The starting design is a nanobody that sits against ubiquitin-related modifier 1, using all three CDR loops and part of its framework.

Nanobody sequence: QVQLQESGGGLVQPGGSLRLSCAASGFTFSDYSMSWVRQAPEKGLEWVSTISSNGDDTYYKDSVKGRFTVSRDNAKNTLYLQMNSLKPEDAAQYYCARPGGDDSPYASLLSALRGQGTQVTVSS

Target sequence: MAAPLSVEVEFGGGAELLFDGIKKHRVTLPGQEEPWDIRNLLIWIKKNLLKERPELFIQGDSVRPGILVLINDADWELLGELDYQLQDQDSVLFISTLHGG

Co-folded model of the target and the binder:
């Protein structure tokens, strides 16, 4: 049983347009049976924050190619990508790296 | 052919300043966000900063916020990093990077296109 978490999620490089132009979001993730990892965070974001055009942010169970993911200023590839288990007060930054696309 | 060429590194004292430049060719520079990454001896690549394709949005690792400024000149196909108040922990080989290479399904600083780098040394 995963405990509730508070994390900061930021969208940039144009990705914020899919979220009403709001860049930073303080996210309270409720307690749940499965651990809160990035995979489950993306499911939560799609259901609760994403306003339009989900294919411009999500592809399959991951982010669209061309979105850079930084967890506490580290490239998520160094931390396990979708399987990184979130900690309370983590900061996750999603930056679209290609122009309007 | 895609090329990135960093310059402007050197030896400075703690508290000093350097301005790094990165000349880009072989791709449409203004279509891409660009990043600065660095690598110290016996350490992995470390993200430093990212700037959006039009230059309007900048992102910095916490330890450099307020000291480093990333900018770009799309007419000259050049990326810049102004480094002020340099500390010994900033000493590293600095690379400019185009995240999310041409044929990768993922954006990644580890697989980004990078030049040969420029060395920044901060004397103790």
């Amino acid at each position: 049983m995963a405990a509730p978490l508070s994390v900061e999620v930021e969208f940039g490089g144009g990705a914020e347009l899919l979220f009403d132009g709001i860049k930073k979001h303080r996210v309270t993730l409720p307690g749940q049976e499965e651990p809160w990892d990035i995979r489950n965070l993306l499911i939560w974001i799609k259901k609760n924050l994403l306003k339009e055009r989900p294919e411009l942010f999500i592809q399959g169970d991951s982010v669209r190619p061309g979105i850079l993911v930084l967890i506490n200023d580290a490239d998520w590839e160094l931390l396990g990508e979708l399987d990184y288990q979130l900690q309370d007060q983590d900061s996750v930054l999603f930056i679209s790296t290609l122009h309007g696309g | 052919q895609v090329q990135l060429q960093e310059s402007g590194g050197g030896l400075v004292q703690p508290g000093g300043s350097l301005r790094l430049s990165c000349a880009a060719s072989g791709f449409t520079f203004s279509d891409y966000s660009m990043s600065w990454v660095r690598q110290a001896p016996e350490k992995g690549l470390e993200w430093v900063s990212t700037i959006s394709s039009n230059g309007d949005d900048t992102y910095y690792k916490d330890s450099v916020k307020g000291r480093f400024t990333v900018s770009r000149d799309n007419a000259k196909n050049t990326l810049y990093l102004q480094m002020n108040s340099l500390k010994p922990e900033d000493a590293a080989q600095y690379y400019c990077a185009r995240p999310g290479g041409d044929d990768s399904p993922y954006a990644s600083l580890l697989s980004a296109l990078r030049g040969q780098g420029t060395q920044v040394t901060v004397s103790s």

Residues are numbered sequentially along each chain, not by an antibody scheme. The binder's CDR1 lies along target T97 to H99. In CDR2, D57 forms a salt bridge with target K23, while Y59 rests on the target's strand residues L93 and I95. Framework W47 meets target L70 and D73, and CDR3 reaches from target G66 to the helix carrying E77 and L78. All structures and binding outcomes here are computer predictions, not measurements. Each mutant is compared with the working design, the best one so far.

Binder A107, in CDR3, nestles against target G66, I67 and L68. Is the effect of A107F on predicted affinity enhancing, neutral or detrimental?

Detrimental, so alanine stays. The mutant cannot be placed reliably on the target, leaving its contacts unknown. A phenyl ring is probably too large for a spot where a methyl group fits.

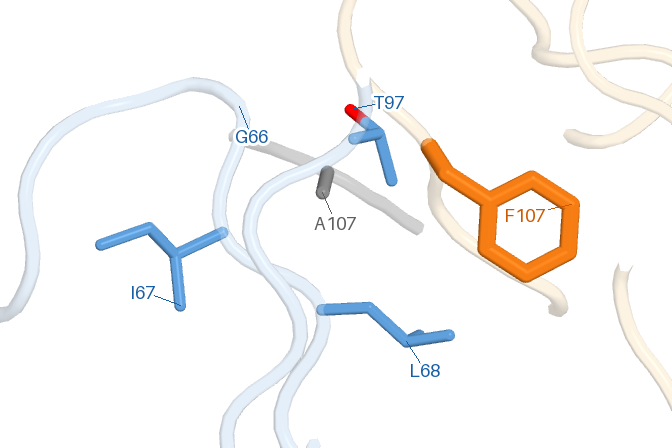
A107F beside target G66, I67, L68 and T97, with the old side chain gray, the new one orange and target residues blue. Here and below, any dashes link polar atoms that lie close in one sampled model; a bond that most other predictions lack is treated as absent in the text.

Binder P105, also in CDR3, only grazes target P65 and G66. Is the binder with P105R predicted to be weaker or stronger?

Much stronger, and P105R enters the working design. R105 makes a backbone-to-backbone hydrogen bond with target G66 and a salt bridge with E77. Its neighbor Y106 now lies against target W76 and E77 and hydrogen-bonds to E81, while binder A107 trades packing against target I67 for a backbone hydrogen bond. Proline is rigid and lacks a backbone NH, so replacing it plausibly lets the loop settle onto the target.

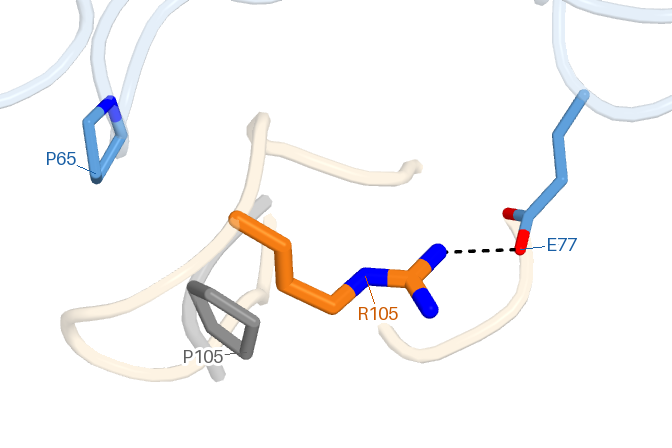
P105R with target P65 and E77.

Binder A107 now touches target G66 and L68 and pairs its backbone with that of I67. How, does A107P change predicted binding?

It erodes it badly and is not kept. P107 contacts all three residues, but the backbone bond is gone. Binder R105 also loses its bonds to target G66 and E77, and binder Y106 leaves target W76. Proline's missing NH and restricted geometry likely unsettle the whole stretch.

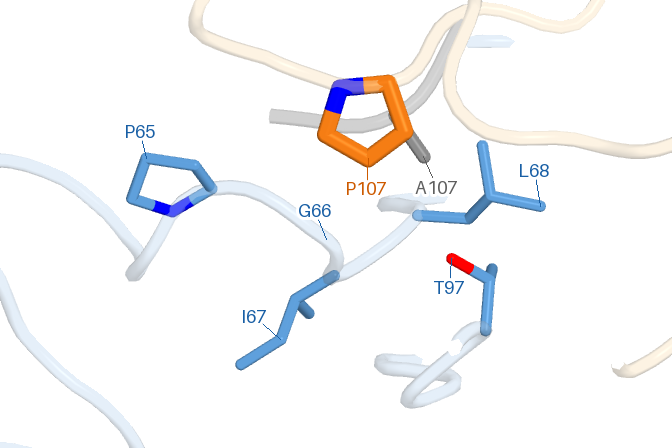
A107P with target P65, G66, I67, L68 and T97.

Binder L110, in CDR3, leans on E77 and L78 of the target helix. Does L110K improve modelled binding, or is it a liability?

It's a liability, and leucine stays. K110 merely brushes target D75 and E77, forming no salt bridge with either. Nearby negative charge apparently does not make up for the lost hydrophobic contact with L78.

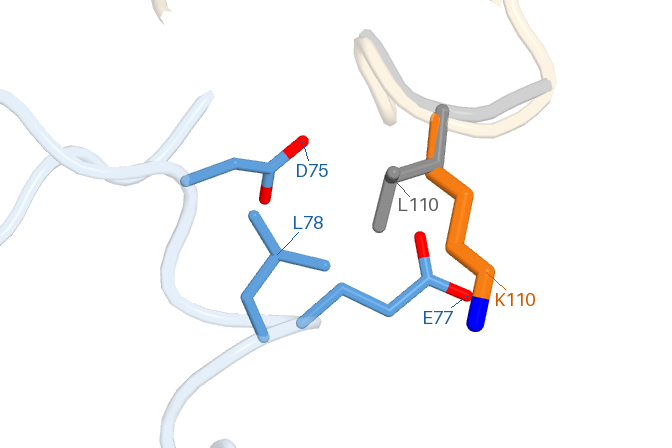
L110K with target D75, E77 and L78.

Binder Y106, in CDR3, lies against target W76, E77 and E81 and hydrogen-bonds to E81. Y106T: good idea or bad idea for binding?

Bad idea; predicted binding drops, and tyrosine stays. T106 makes only glancing contacts with target S62, V63 and P65 to I67. The binder also loses the salt bridge from R105 to target E77 and the backbone bond from A107 to target I67, though A107 regains packing there. Threonine seems too short to hold the loop against the helix.

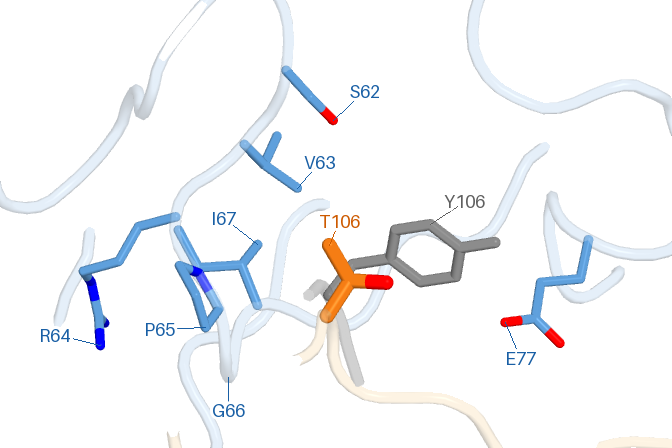
Y106T with target S62 to I67 and E77.

Binder D103, in CDR3, makes only faint contact with target P65. If D103R were made, would you expect a stronger or weaker binder?

Neither; the prediction is comparable to before, and aspartate stays. R103 hydrogen-bonds to the backbone of the target's last residue, G101. A bond between a long side chain and a chain end, both likely mobile, may be worth little.

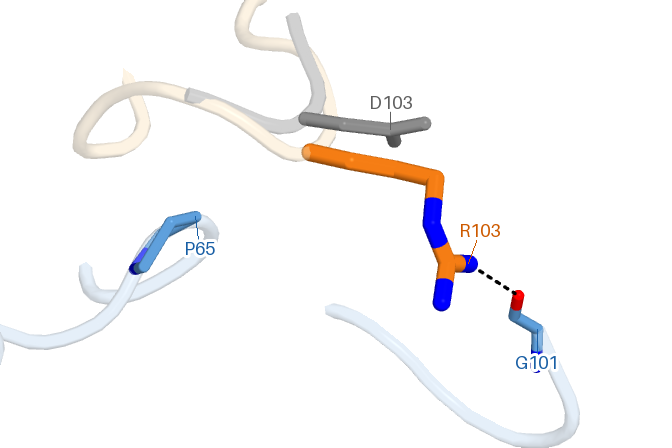
D103R with target P65 and G101.

Binder P99, near the start of CDR3, rests on target T97. Would you class P99M as enhancing, neutral or detrimental for computed affinity?

Enhancing, and P99M joins P105R in the working design. M99 keeps the contact with target T97 and also reaches L68. The longer, flexible side chain probably adds hydrophobic packing on a strand residue that binder A107 and L109 already touch.

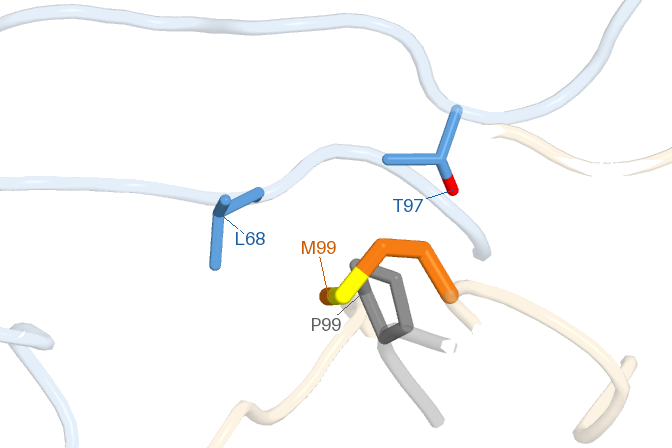
P99M with target L68 and T97.

Binder R105 bonds to target G66 through its backbone and to E77 through its charged side chain. Weaker or stronger in the prediction: the binder with R105S?

Neither, and arginine stays. S105 gives up the salt bridge but keeps the backbone bond with G66. This suggests that the earlier gain at this position owes more to the backbone than to the charge.

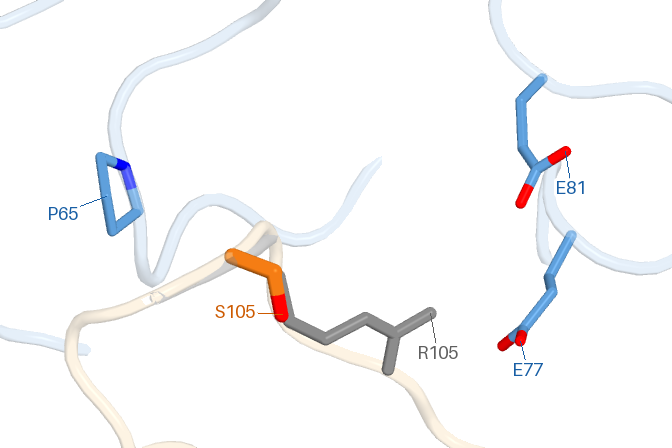
R105S with target P65, E77 and E81.

Binder D57, in CDR2, forms a salt bridge with target K23. Briefly, what does D57K do to modelled binding?

It erodes it severely, so aspartate stays. No dependable bound structure emerges for this mutant. The likely cause is the charge reversal, which would turn an attraction to target K23 into repulsion between two lysines.

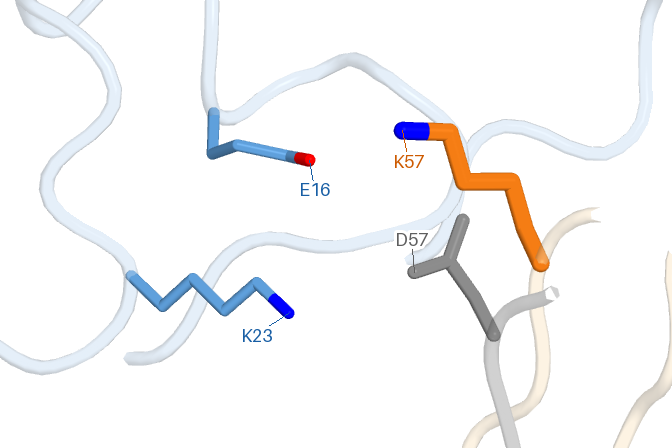
D57K with target E16 and K23.

With M99 in place, binder A107 still touches target G66 and L68 and shares a backbone bond with I67. Does A107P improve predicted binding in this setting, or is it a liability?

It's a major liability and is again set aside. P107 sits against the same target residues without the hydrogen bond, and binder R105 and Y106 both lose their hold on target E77. The added packing from M99 does not appear to compensate for a disturbed backbone.

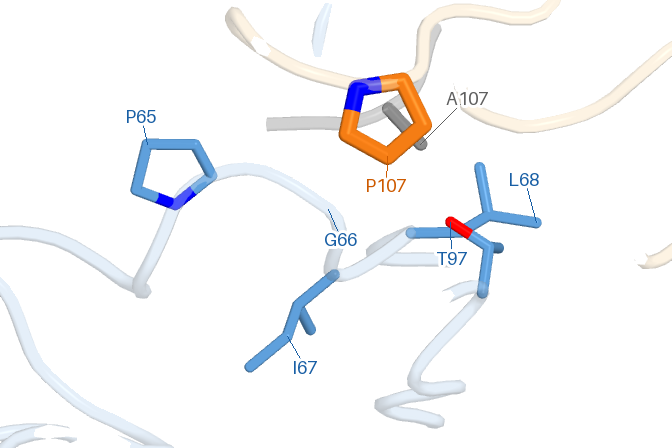
A107P with target P65 to L68 and T97.

Binder R105 has its backbone bond to target G66 and its salt bridge to E77. Is R105W a good or bad idea for binding?

Bad idea; computed binding falls steeply, and arginine stays. The mutant's position on the target is too uncertain to read contacts from. Since serine does well without the salt bridge, lost charge is an unlikely explanation, and the bulky, rigid indole may instead keep the loop from seating.

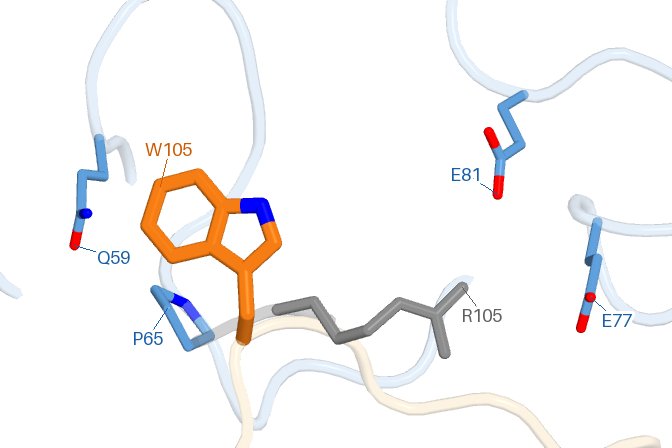
R105W with target Q59, P65, E77 and E81.

Binder G100, in CDR3, just skims target T97. With G100Q made, would you call the modelled binder stronger or weaker?

Neither; it is much as before, and glycine stays. Q100 has the same marginal contact with T97. There seems to be room for a side chain here, but little for glutamine to engage.

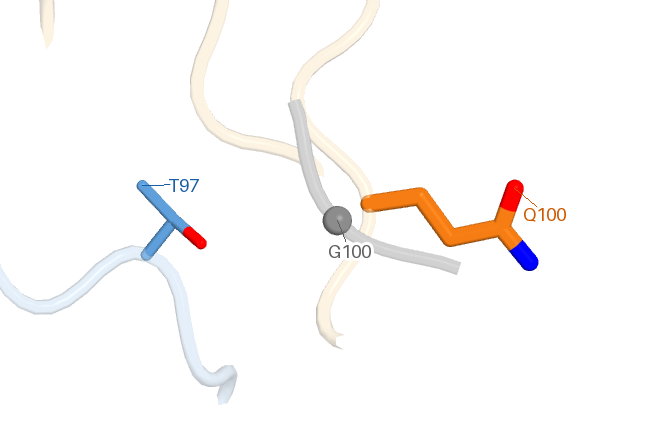
G100Q with target T97.

Binder S108, in CDR3, hydrogen-bonds to target E77. Is S108N enhancing, neutral or detrimental to predicted affinity?

Strongly detrimental, so serine stays. N108 touches E77 without hydrogen-bonding to it. Binder R105 loses its bonds to target G66 and E77, and binder Y106 comes off E77 too. Asparagine is also polar, but its larger amide probably cannot take the small hydroxyl's place without shifting the loop.

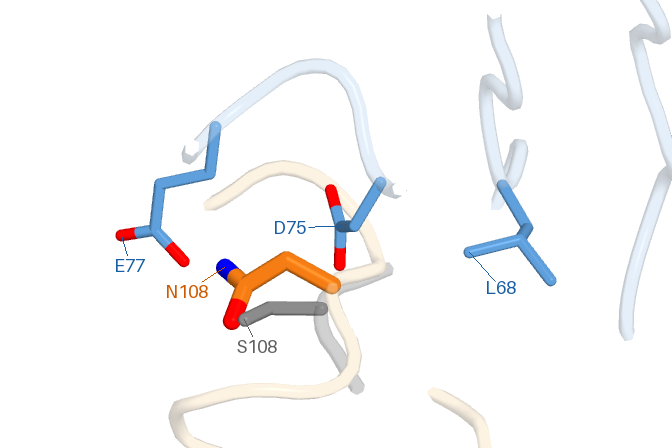
S108N with target L68, D75 and E77.

Binder R105 links the working design to target G66 and E77. Is the binder with R105P expected to be weaker or stronger?

Much weaker, and the substitution is dropped. Restored to proline, this position scarcely meets target P65 and G66. Binder Y106 loses its packing against target W76 and E81, and binder A107 loses its backbone bond to target I67. The reversal supports the idea that proline here holds neighboring residues out of position.

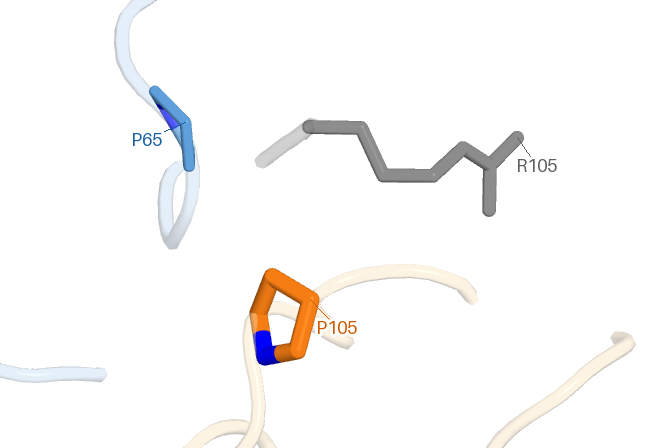
R105P near target P65, with the old binder laid onto the new pose.

Binder R105 offers its backbone to target G66 and its guanidinium group to E77. Does R105K improve computed binding, or is it a liability?

Neither; it's neutral, and arginine stays. K105 keeps the backbone bond but forms no salt bridge, while binder D31 gains a backbone hydrogen bond to target H99. As with serine, the bond to G66 appears to matter more than pairing with E77.

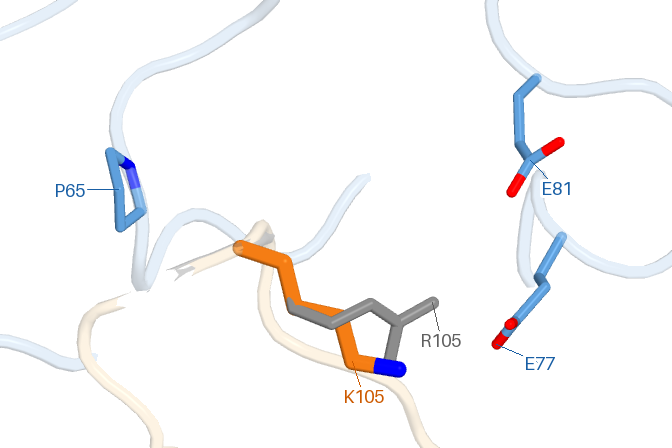
R105K with target P65, E77 and E81.

Binder Y106 spreads across target W76, E77 and E81, with a hydrogen bond to E81. What about Y106I: good idea or bad idea for binding?

Bad idea; predicted binding drops sharply, and tyrosine stays. I106 instead contacts target L68 and makes a backbone hydrogen bond to D75. Binder R105 loses both its bonds, and binder A107 loses its bond to target I67. Hydrophobicity alone seems insufficient, since isoleucine, like threonine, is branched near the backbone and lacks tyrosine's ring and reach.

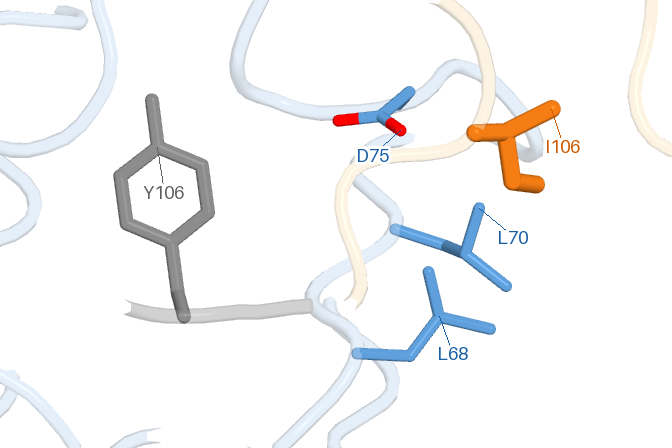
Y106I near target L68, L70 and D75, with the old binder laid onto the new pose.

Binder S52, in CDR2, has no consistent contact with the target. If S52N were made, would you predict a stronger or weaker binder?

Stronger, and S52N is carried forward. N52 makes no lasting contact either, but binder D57 gains a hydrogen bond to the backbone of target G13, and binder Y59 gains one to target K23. Asparagine may help shape CDR2 from within, though the contacts do not show how.

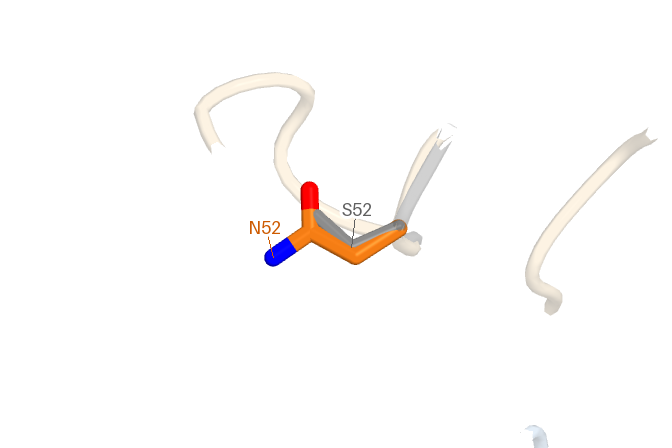
S52N, with no target residue close enough to be drawn.

The best design overall combines S52N, P99M and P105R. It has a confidently modelled interface and is predicted to bind far better than the starting design.

Its sequence: QVQLQESGGGLVQPGGSLRLSCAASGFTFSDYSMSWVRQAPEKGLEWVSTINSNGDDTYYKDSVKGRFTVSRDNAKNTLYLQMNSLKPEDAAQYYCARMGGDDSRYASLLSALRGQGTQVTVSS

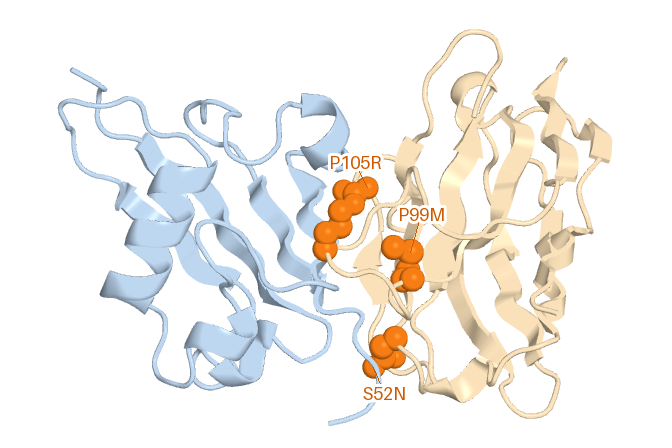
The whole final complex, with the target pale blue, the binder pale orange and the side chains that differ from the start as orange spheres.

Against this target, the predictions favor a CDR3 whose backbone pairs with target G66 and I67. Binder position 105 accepts arginine, lysine or serine, but not proline or tryptophan, and position 107 does better with small alanine than with phenylalanine or proline. Facing the target helix and nearby E81, the binder does best with an aromatic, hydrogen-bonding tyrosine at 106, a small hydroxyl at 108 and a hydrophobic leucine at 110. Threonine or isoleucine at 106, asparagine at 108 and lysine at 110 are all disfavored.

The predictions also favor methionine at binder position 99, long enough to span target L68 and T97, while the substitutions tried at 100 and 103 make little difference. In CDR2 they favor asparagine at 52, apparently as indirect support, and an acidic side chain at 57 facing target K23, where a positive charge is best avoided.